# Nanobody replacements at the surface of a phage head-tail adaptor

The target is a phage head-tail adaptor: MKAPHFNRKLVLEAPQRVSDGAGGFSEVWQALGVIWGEVLPRGAGREVEASELKLKITVRATPQGAPSRPTAAMRFRDVERLYRIEAVTEAEAAGRYLVCFAKEEVGA

The starting binder is a nanobody, numbered sequentially rather than by an antibody scheme: QLQLVESGGGLVQAGGSMRLSCAASGSISDYFMGWHRQAPGKQRELVAAILERSTRYDDSVKGRFTISRDNTKNTVYLQMNSLKVEDTAVYYCARGLLLFGDGWDYWGQGTQVTVSS

In silico complex, binder last:
Amino acid sequence: MKAPHFNRKLVLEAPQRVSDGAGGFSEVWQALGVIWGEVLPRGAGREVEASELKLKITVRATPQGAPSRPTAAMRFRDVERLYRIEAVTEAEAAGRYLVCFAKEEVGA
Amino acid sequence: QLQLVESGGGLVQAGGSMRLSCAASGSISDYFMGWHRQAPGKQRELVAAILERSTRYDDSVKGRFTISRDNTKNTVYLQMNSLKVEDTAVYYCARGLLLFGDGWDYWGQGTQVTVSS
């Protein structure tokens, strides 16, 4: 396996419910960490809009159980683009990297 | 070596206001900046953190404290309003990549805040 090229600054975010001050709740995304990663597009199928492409995002592994370790409930934010994480696995035998399979979410 | 220098601490009456500043010797733009505090006999706790426009506050200070930053001056601020005796602590400025856990890499020397009744 070639070494990843960690050239994209990504912000790891987790969802959080917060009161809106009027008796209701909204969901906001709380930043948990800044992680440099390699973002590669992966074909999901023909004729799929680019904003729905599957992505392979590789980052350095954080310790098991760490709050900053990516999980499927989280997303990466790359400036204005959002990558919802669908699965996380360790890359290669040494466990030095995490591979996050994600899809880009369509903006409103 | 990044250095962080806090200023603005001191003695204030309960209900009063105080603004802490933290000057960094290098860039802070790609990092969490945070204020932690440690009261005597207690563990250091995160008070407020900011990354870009994302902020996080401890529940005990929400609505009373505001964290902000000026990246062109490499400076972070903590505006503290409606101060309570319970806010008495040493306040530390910190920089890091991770909000929780062992993500805070650089710390200031601390500045004492004392709230008198």

All structures, and all effects on binding, are computed rather than measured.

1. The binder with D30G+E52Q+L98F should bind less avidly than the starting design, which remains the current lead. In that lead, Asp30 (CDR1) forms a salt bridge with target Lys9, Glu52 (CDR2) pairs with target Lys9 and Arg77, and Leu98 (CDR3) rests against target Ser68. The variant has no reliable pose. Removing the acids that face these basic residues is a plausible cause, though no replacement is isolated.

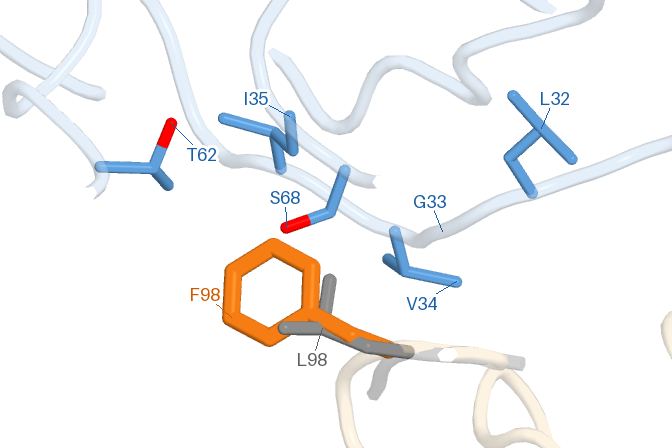
L98F overlaid on the earlier pose near target Gly33, Val34 and Ser68, with the old side chain gray, the new one orange and target residues blue. Dashes in these pictures mark polar contacts in a single prediction; the text goes by what most predictions agree on, which may be fewer bonds.

2. With F32L+L99I, the binder is expected to bind less tightly than the current lead, and both replacements are dropped. Binder Phe32 (CDR1) covers the target strand from Ala31 to Gly33, while Leu99 (CDR3) touches target Gln30 and Leu32 and shares a backbone hydrogen bond with the latter. The variant's placement is uncertain, but leucine may cover the strand less well than a flat ring.

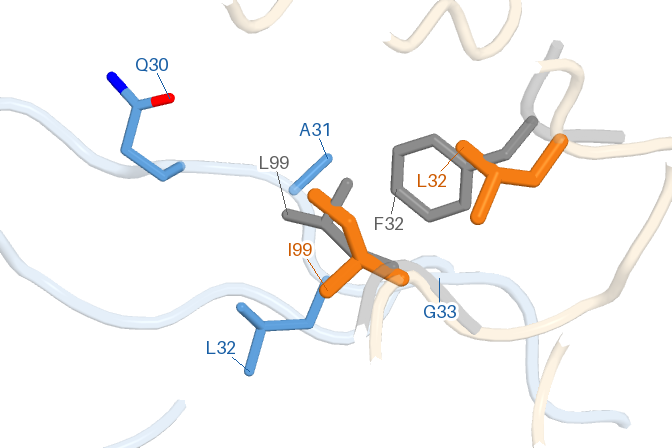
F32L+L99I beside target Gln30, Ala31, Leu32 and Gly33.

3. Were the binder to take on R56Y+L98E, the predicted result would be weaker binding, so the current lead stays. Binder Arg56 (CDR2) lies against target Gln30, and Leu98 against target Ser68. The new contacts cannot be assigned, although glutamate may pay for shedding water where it has no positive partner.

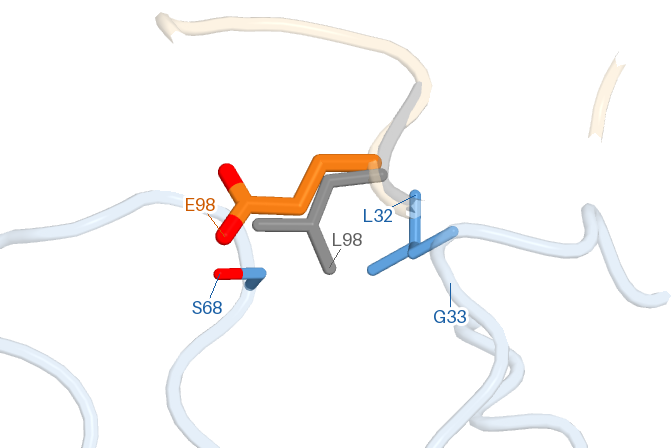
L98E overlaid on the earlier pose near target Leu32, Gly33 and Ser68.

4. Our model suggests that L98F alone enhances recognition of the target, and this variant becomes the current lead. Where binder Leu98 reaches only Ser68 in a target loop, Phe98 also meets target Gly33, Val34 and Ile35. In this design, the larger ring probably fills space between loop and strand. The loss in step 1 therefore points to removal of one or both acids.

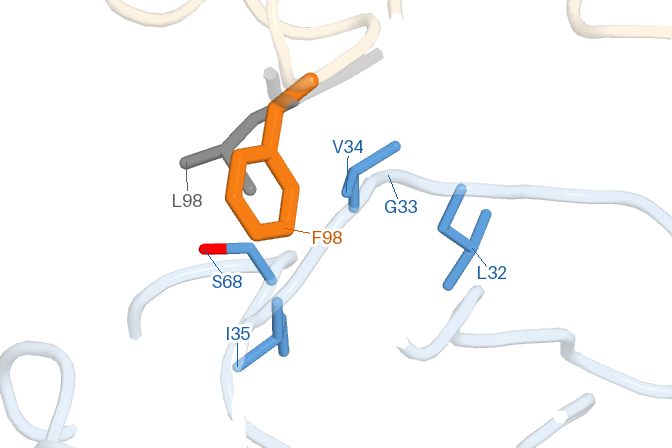
L98F among target Gly33, Val34, Ile35 and Ser68.

5. The binder with L51F should bind about as avidly as the current lead, and the replacement is not kept. Binder Leu51 (CDR2) sits on the hydrophobic target residues Val11 and Val34, and Phe51 extends to target Ala31 as well. Elsewhere, binder Arg56 and Leu99 lose their packing against target Gln30 and Leu32, respectively, which may cancel the gain.

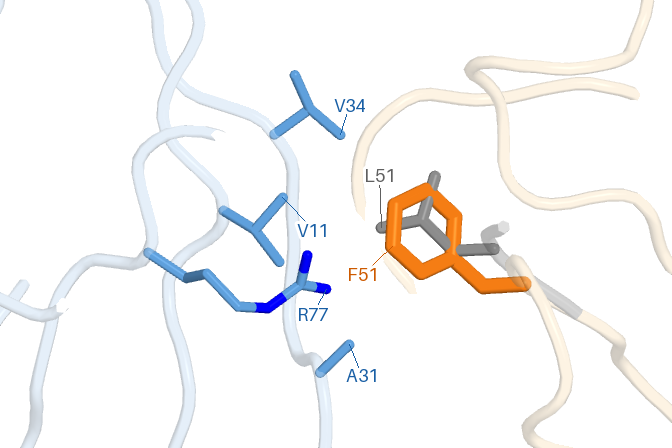
L51F near target Val11, Ala31, Val34 and Arg77.

6. With L51V+T55L+F98V, the binder is expected to bind far less tightly than the current lead, which is retained. Binder Thr55 (CDR2) only grazes target Gln30, whereas Leu51 and Phe98 both press on target Val34 and its surroundings. No dependable pose emerges, and valine may be too short at either position.

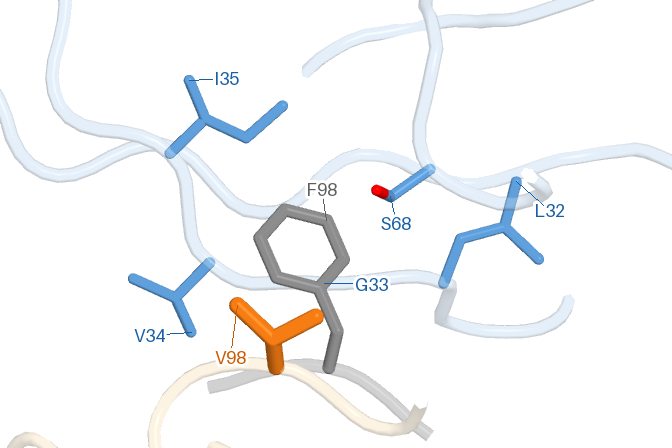
F98V near target Gly33, Val34, Ile35 and Ser68.

7. Taking on D30E+L97H+F98H would bring a large predicted loss of binding, so the current lead stands. Its Leu97 (CDR3) packs against target Val34 and Trp36, with a backbone hydrogen bond to Val34. The variant cannot be placed reliably. Polar histidines may suit this hydrophobic stretch poorly, and the longer Glu30 may pair differently with target Lys9.

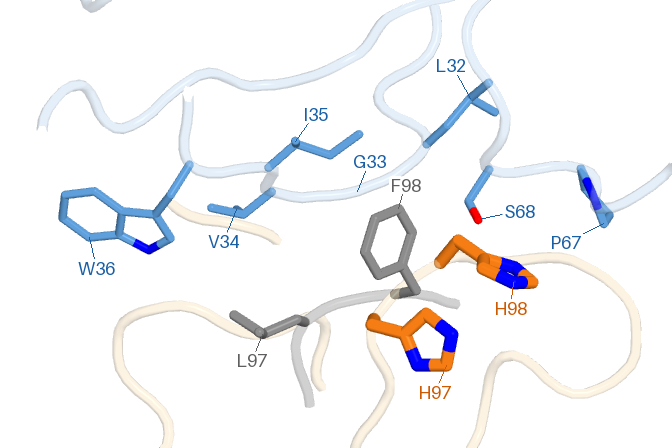
L97H+F98H near target Val34, Ile35, Trp36 and Ser68.

8. Our model suggests that D30S+F32L greatly hinders recognition relative to the current lead, and the pair is discarded. Serine cannot reproduce the salt bridge to target Lys9, and leucine removes the ring lying over target Ala31 to Gly33. Either could account for the loss, but the variant's contacts are unresolved.

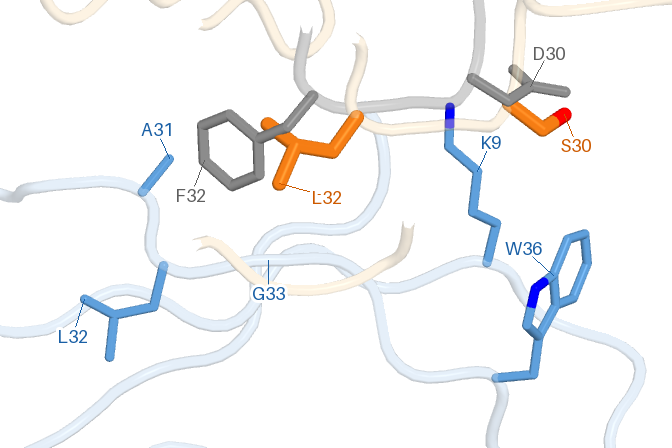
D30S+F32L near target Lys9, Ala31, Leu32 and Gly33.

9. The binder with R53G should bind about as avidly as the current lead, and the replacement is not adopted. Neither arginine nor glycine at this CDR2 position keeps a steady contact with the target, which probably explains why deleting a large, charged side chain matters so little.

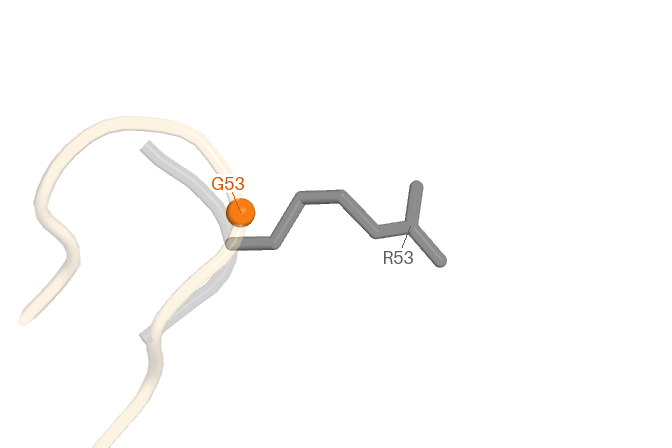
R53G, with no target residue close enough to be drawn.

10. With D30W+F32V, the binder is expected to bind far less tightly, leaving the current lead unchanged. Tryptophan puts uncharged bulk where aspartate pairs with target Lys9, and valine offers the target strand much less surface than phenylalanine. Without a trustworthy pose, both explanations remain tentative.

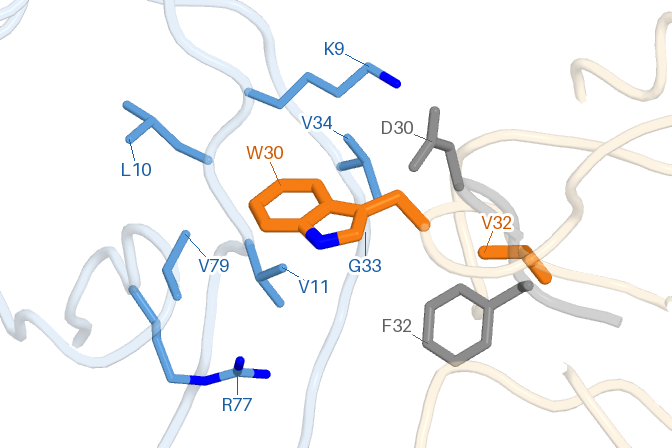
D30W+F32V near target Lys9, Val11, Gly33 and Val34.

11. Were the current lead to take on F32W+L99D, predicted binding would fall sharply, so neither replacement is kept. Binder Phe32 and Leu99 both pack against target Leu32, and the variant's own arrangement is uncertain. Aspartate would bring charge to that hydrophobic side chain, while tryptophan may be too large for the space.

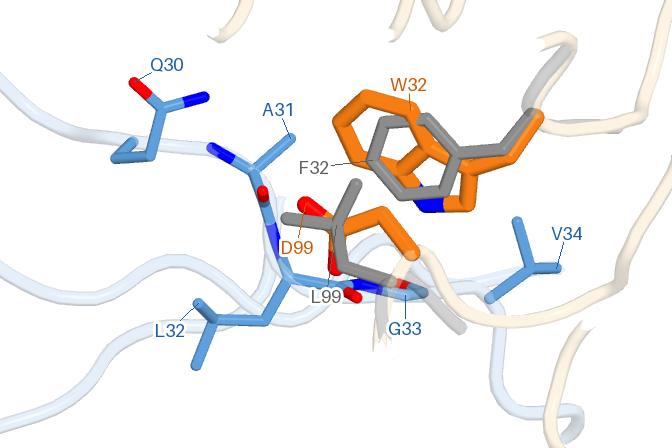
F32W+L99D overlaid on the earlier pose along target Gln30 to Val34.

12. Our model suggests that L51V+R56K+F98L strongly hinders recognition, and the current lead is retained. All three side chains become smaller, at positions facing target Val11 and Val34, Gln30, and the space between Gly33 and Ser68, respectively. Thinner packing is a possible cause, but no clear pose is found and the effects cannot be separated.

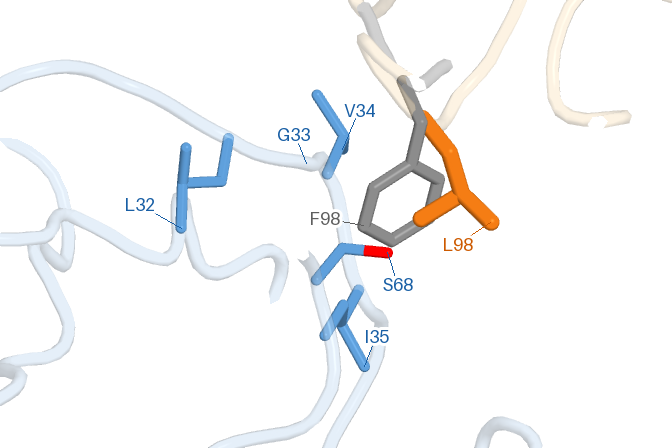
F98L near target Gly33, Val34, Ile35 and Ser68.

13. The binder with F32L+R56L+L99Y should bind far less avidly than the current lead and is set aside. The original residues together cover target Gln30 to Gly33, and the new contacts cannot be determined. Loss of binder Phe32 again accompanies a poorer result, although tyrosine crowding target Leu32, or leucine facing polar Gln30, could also contribute.

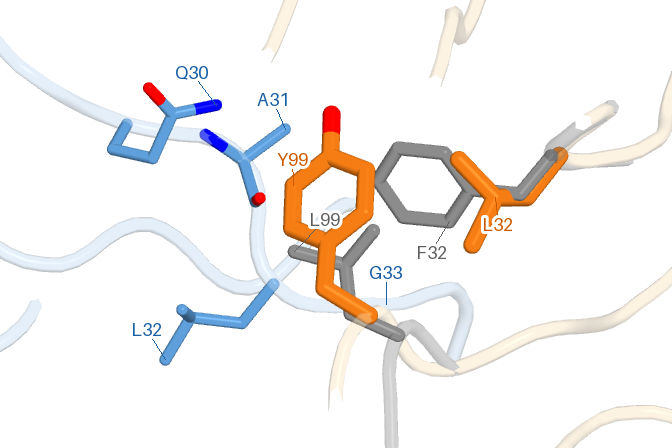
F32L+L99Y overlaid on the earlier pose along target Gln30 to Gly33.

14. With L51F+R56W, the binder is expected to bind more tightly, and it becomes the current lead. The partners are unchanged: binder Phe51 sits on target Val11 and Val34, and Trp56 on target Gln30. Since L51F alone is about neutral in step 5, the gain appears to depend on Trp56, by itself or together with Phe51. Its broad, rigid ring may cover Gln30 better than a flexible arginine.

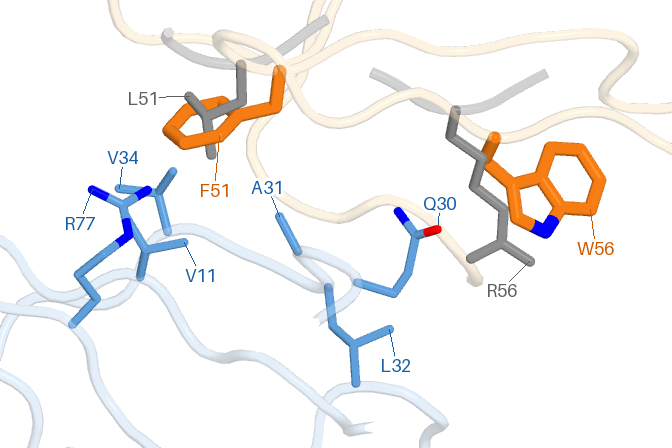
L51F+R56W near target Val11, Gln30 and Val34.

15. Taking on L99F would cause a large predicted loss of binding, so the current lead keeps Leu99. Phe99 preserves both the packing against target Gln30 and Leu32 and the backbone hydrogen bond to Leu32. However, target Gln30 loses its hydrogen bond with binder Ser54 and its contact with binder Trp56. The larger ring probably disturbs these neighbors.

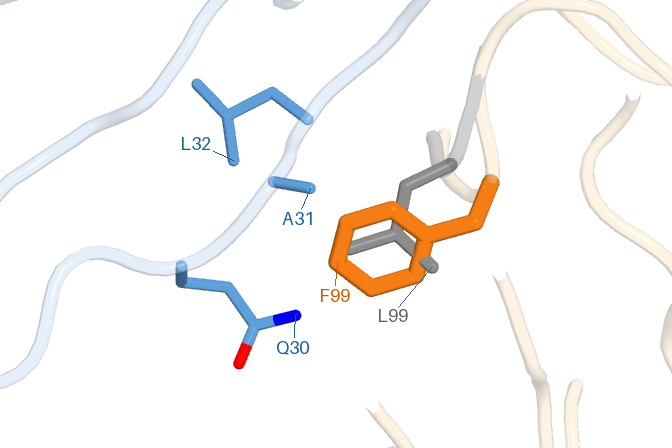
L99F beside target Gln30, Ala31 and Leu32.

16. Our model suggests that F98L+D102R+W104Y enhances recognition, and all three replacements pass into the current lead. Binder Phe98 touches target Gly33, Ile35 and Ser68 beforehand, whereas Leu98 keeps only Ser68. CDR3 positions 102 and 104 make no steady target contact before or after. The contacts do not explain the gain, but the ring introduced in step 4 is evidently dispensable in this combination.

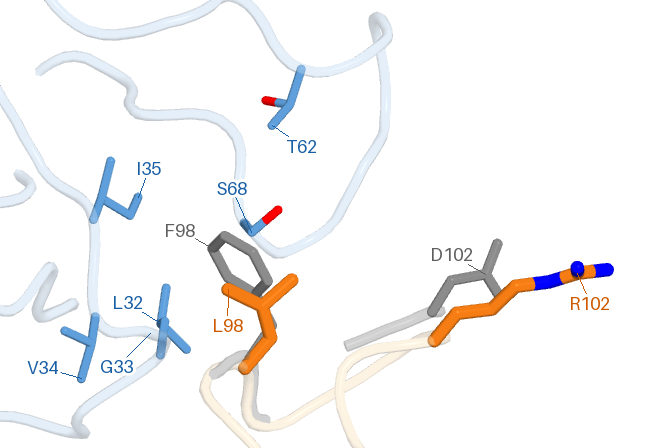
F98L+D102R, with target Gly33, Ile35 and Ser68 among the residues drawn.

17. The binder with T55H+W56N+L99Q should bind far less avidly than the current lead and is not carried forward. Binder Trp56 and Leu99 both lie against target Gln30, which Thr55 only brushes, and Leu99 also meets target Leu32. The variant has no well-defined pose, and its polar side chains may fail to replace this packing.

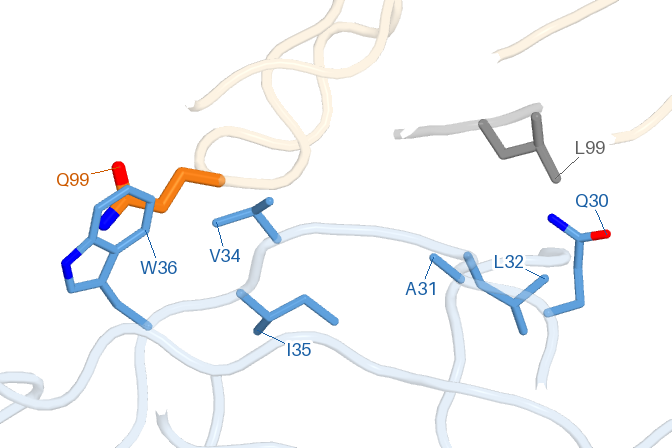
L99Q overlaid on the earlier pose near target Gln30, Ala31 and Leu32.

18. With E52V+F100T, the binder is expected to bind far less tightly than the current lead, and the pair is rejected. Binder Glu52 forms a salt bridge with target Arg77, whereas Val52 has no steady partner. Binder Phe100 (CDR3) rests on Pro67 in a target loop, which Thr100 scarcely reaches. The lost charge pair and the lost ring-on-proline contact may both contribute.

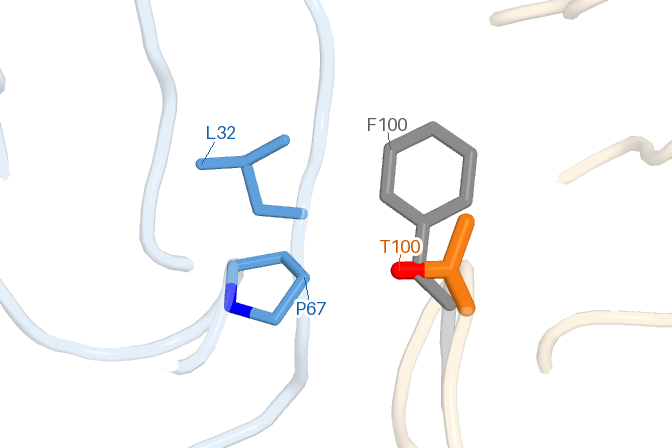
F100T near target Leu32 and Pro67.

The best design overall comes from step 16 and differs from the start by L51F+R56W+D102R+W104Y. It is predicted to bind far better than the starting nanobody, and its interface is modeled with confidence.

Its sequence is: QLQLVESGGGLVQAGGSMRLSCAASGSISDYFMGWHRQAPGKQRELVAAIFERSTWYDDSVKGRFTISRDNTKNTVYLQMNSLKVEDTAVYYCARGLLLFGRGYDYWGQGTQVTVSS

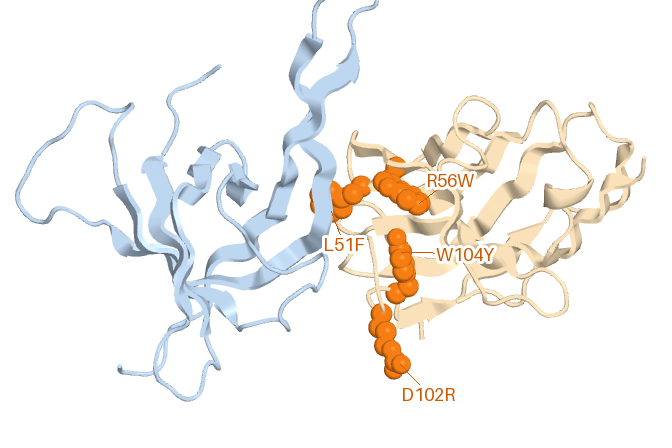
The whole final complex, with the target pale blue, the binder pale orange and the side chains that differ from the start as orange spheres.

The predictions favor a binder that follows the target strand from Gln30 to Val34. Binder Leu97 and Leu99 supply hydrophobic packing and backbone hydrogen bonds to target Val34 and Leu32, and Phe32 lays a ring over target Ala31 to Gly33. In CDR2, a large hydrophobic residue at 51 covers target Val11 and Val34, Trp56 alongside Phe51 suits target Gln30, and Ser54 hydrogen-bonds to target Gln30 and the Ala31 backbone. Acids at binder positions 30 and 52 complement target Lys9 and Arg77, while Phe100 covers target Pro67. Binder position 98 accepts leucine or phenylalanine depending on context, and position 53 tolerates glycine.

The clearest replacement to avoid is phenylalanine at binder position 99, which lowers predicted binding sharply on its own. The predictions also disfavor removing the acids, replacing Phe32 or Phe100, shortening 51 or 98 to valine, and placing polar or charged side chains at 97 to 99, although these warnings rest on combined replacements.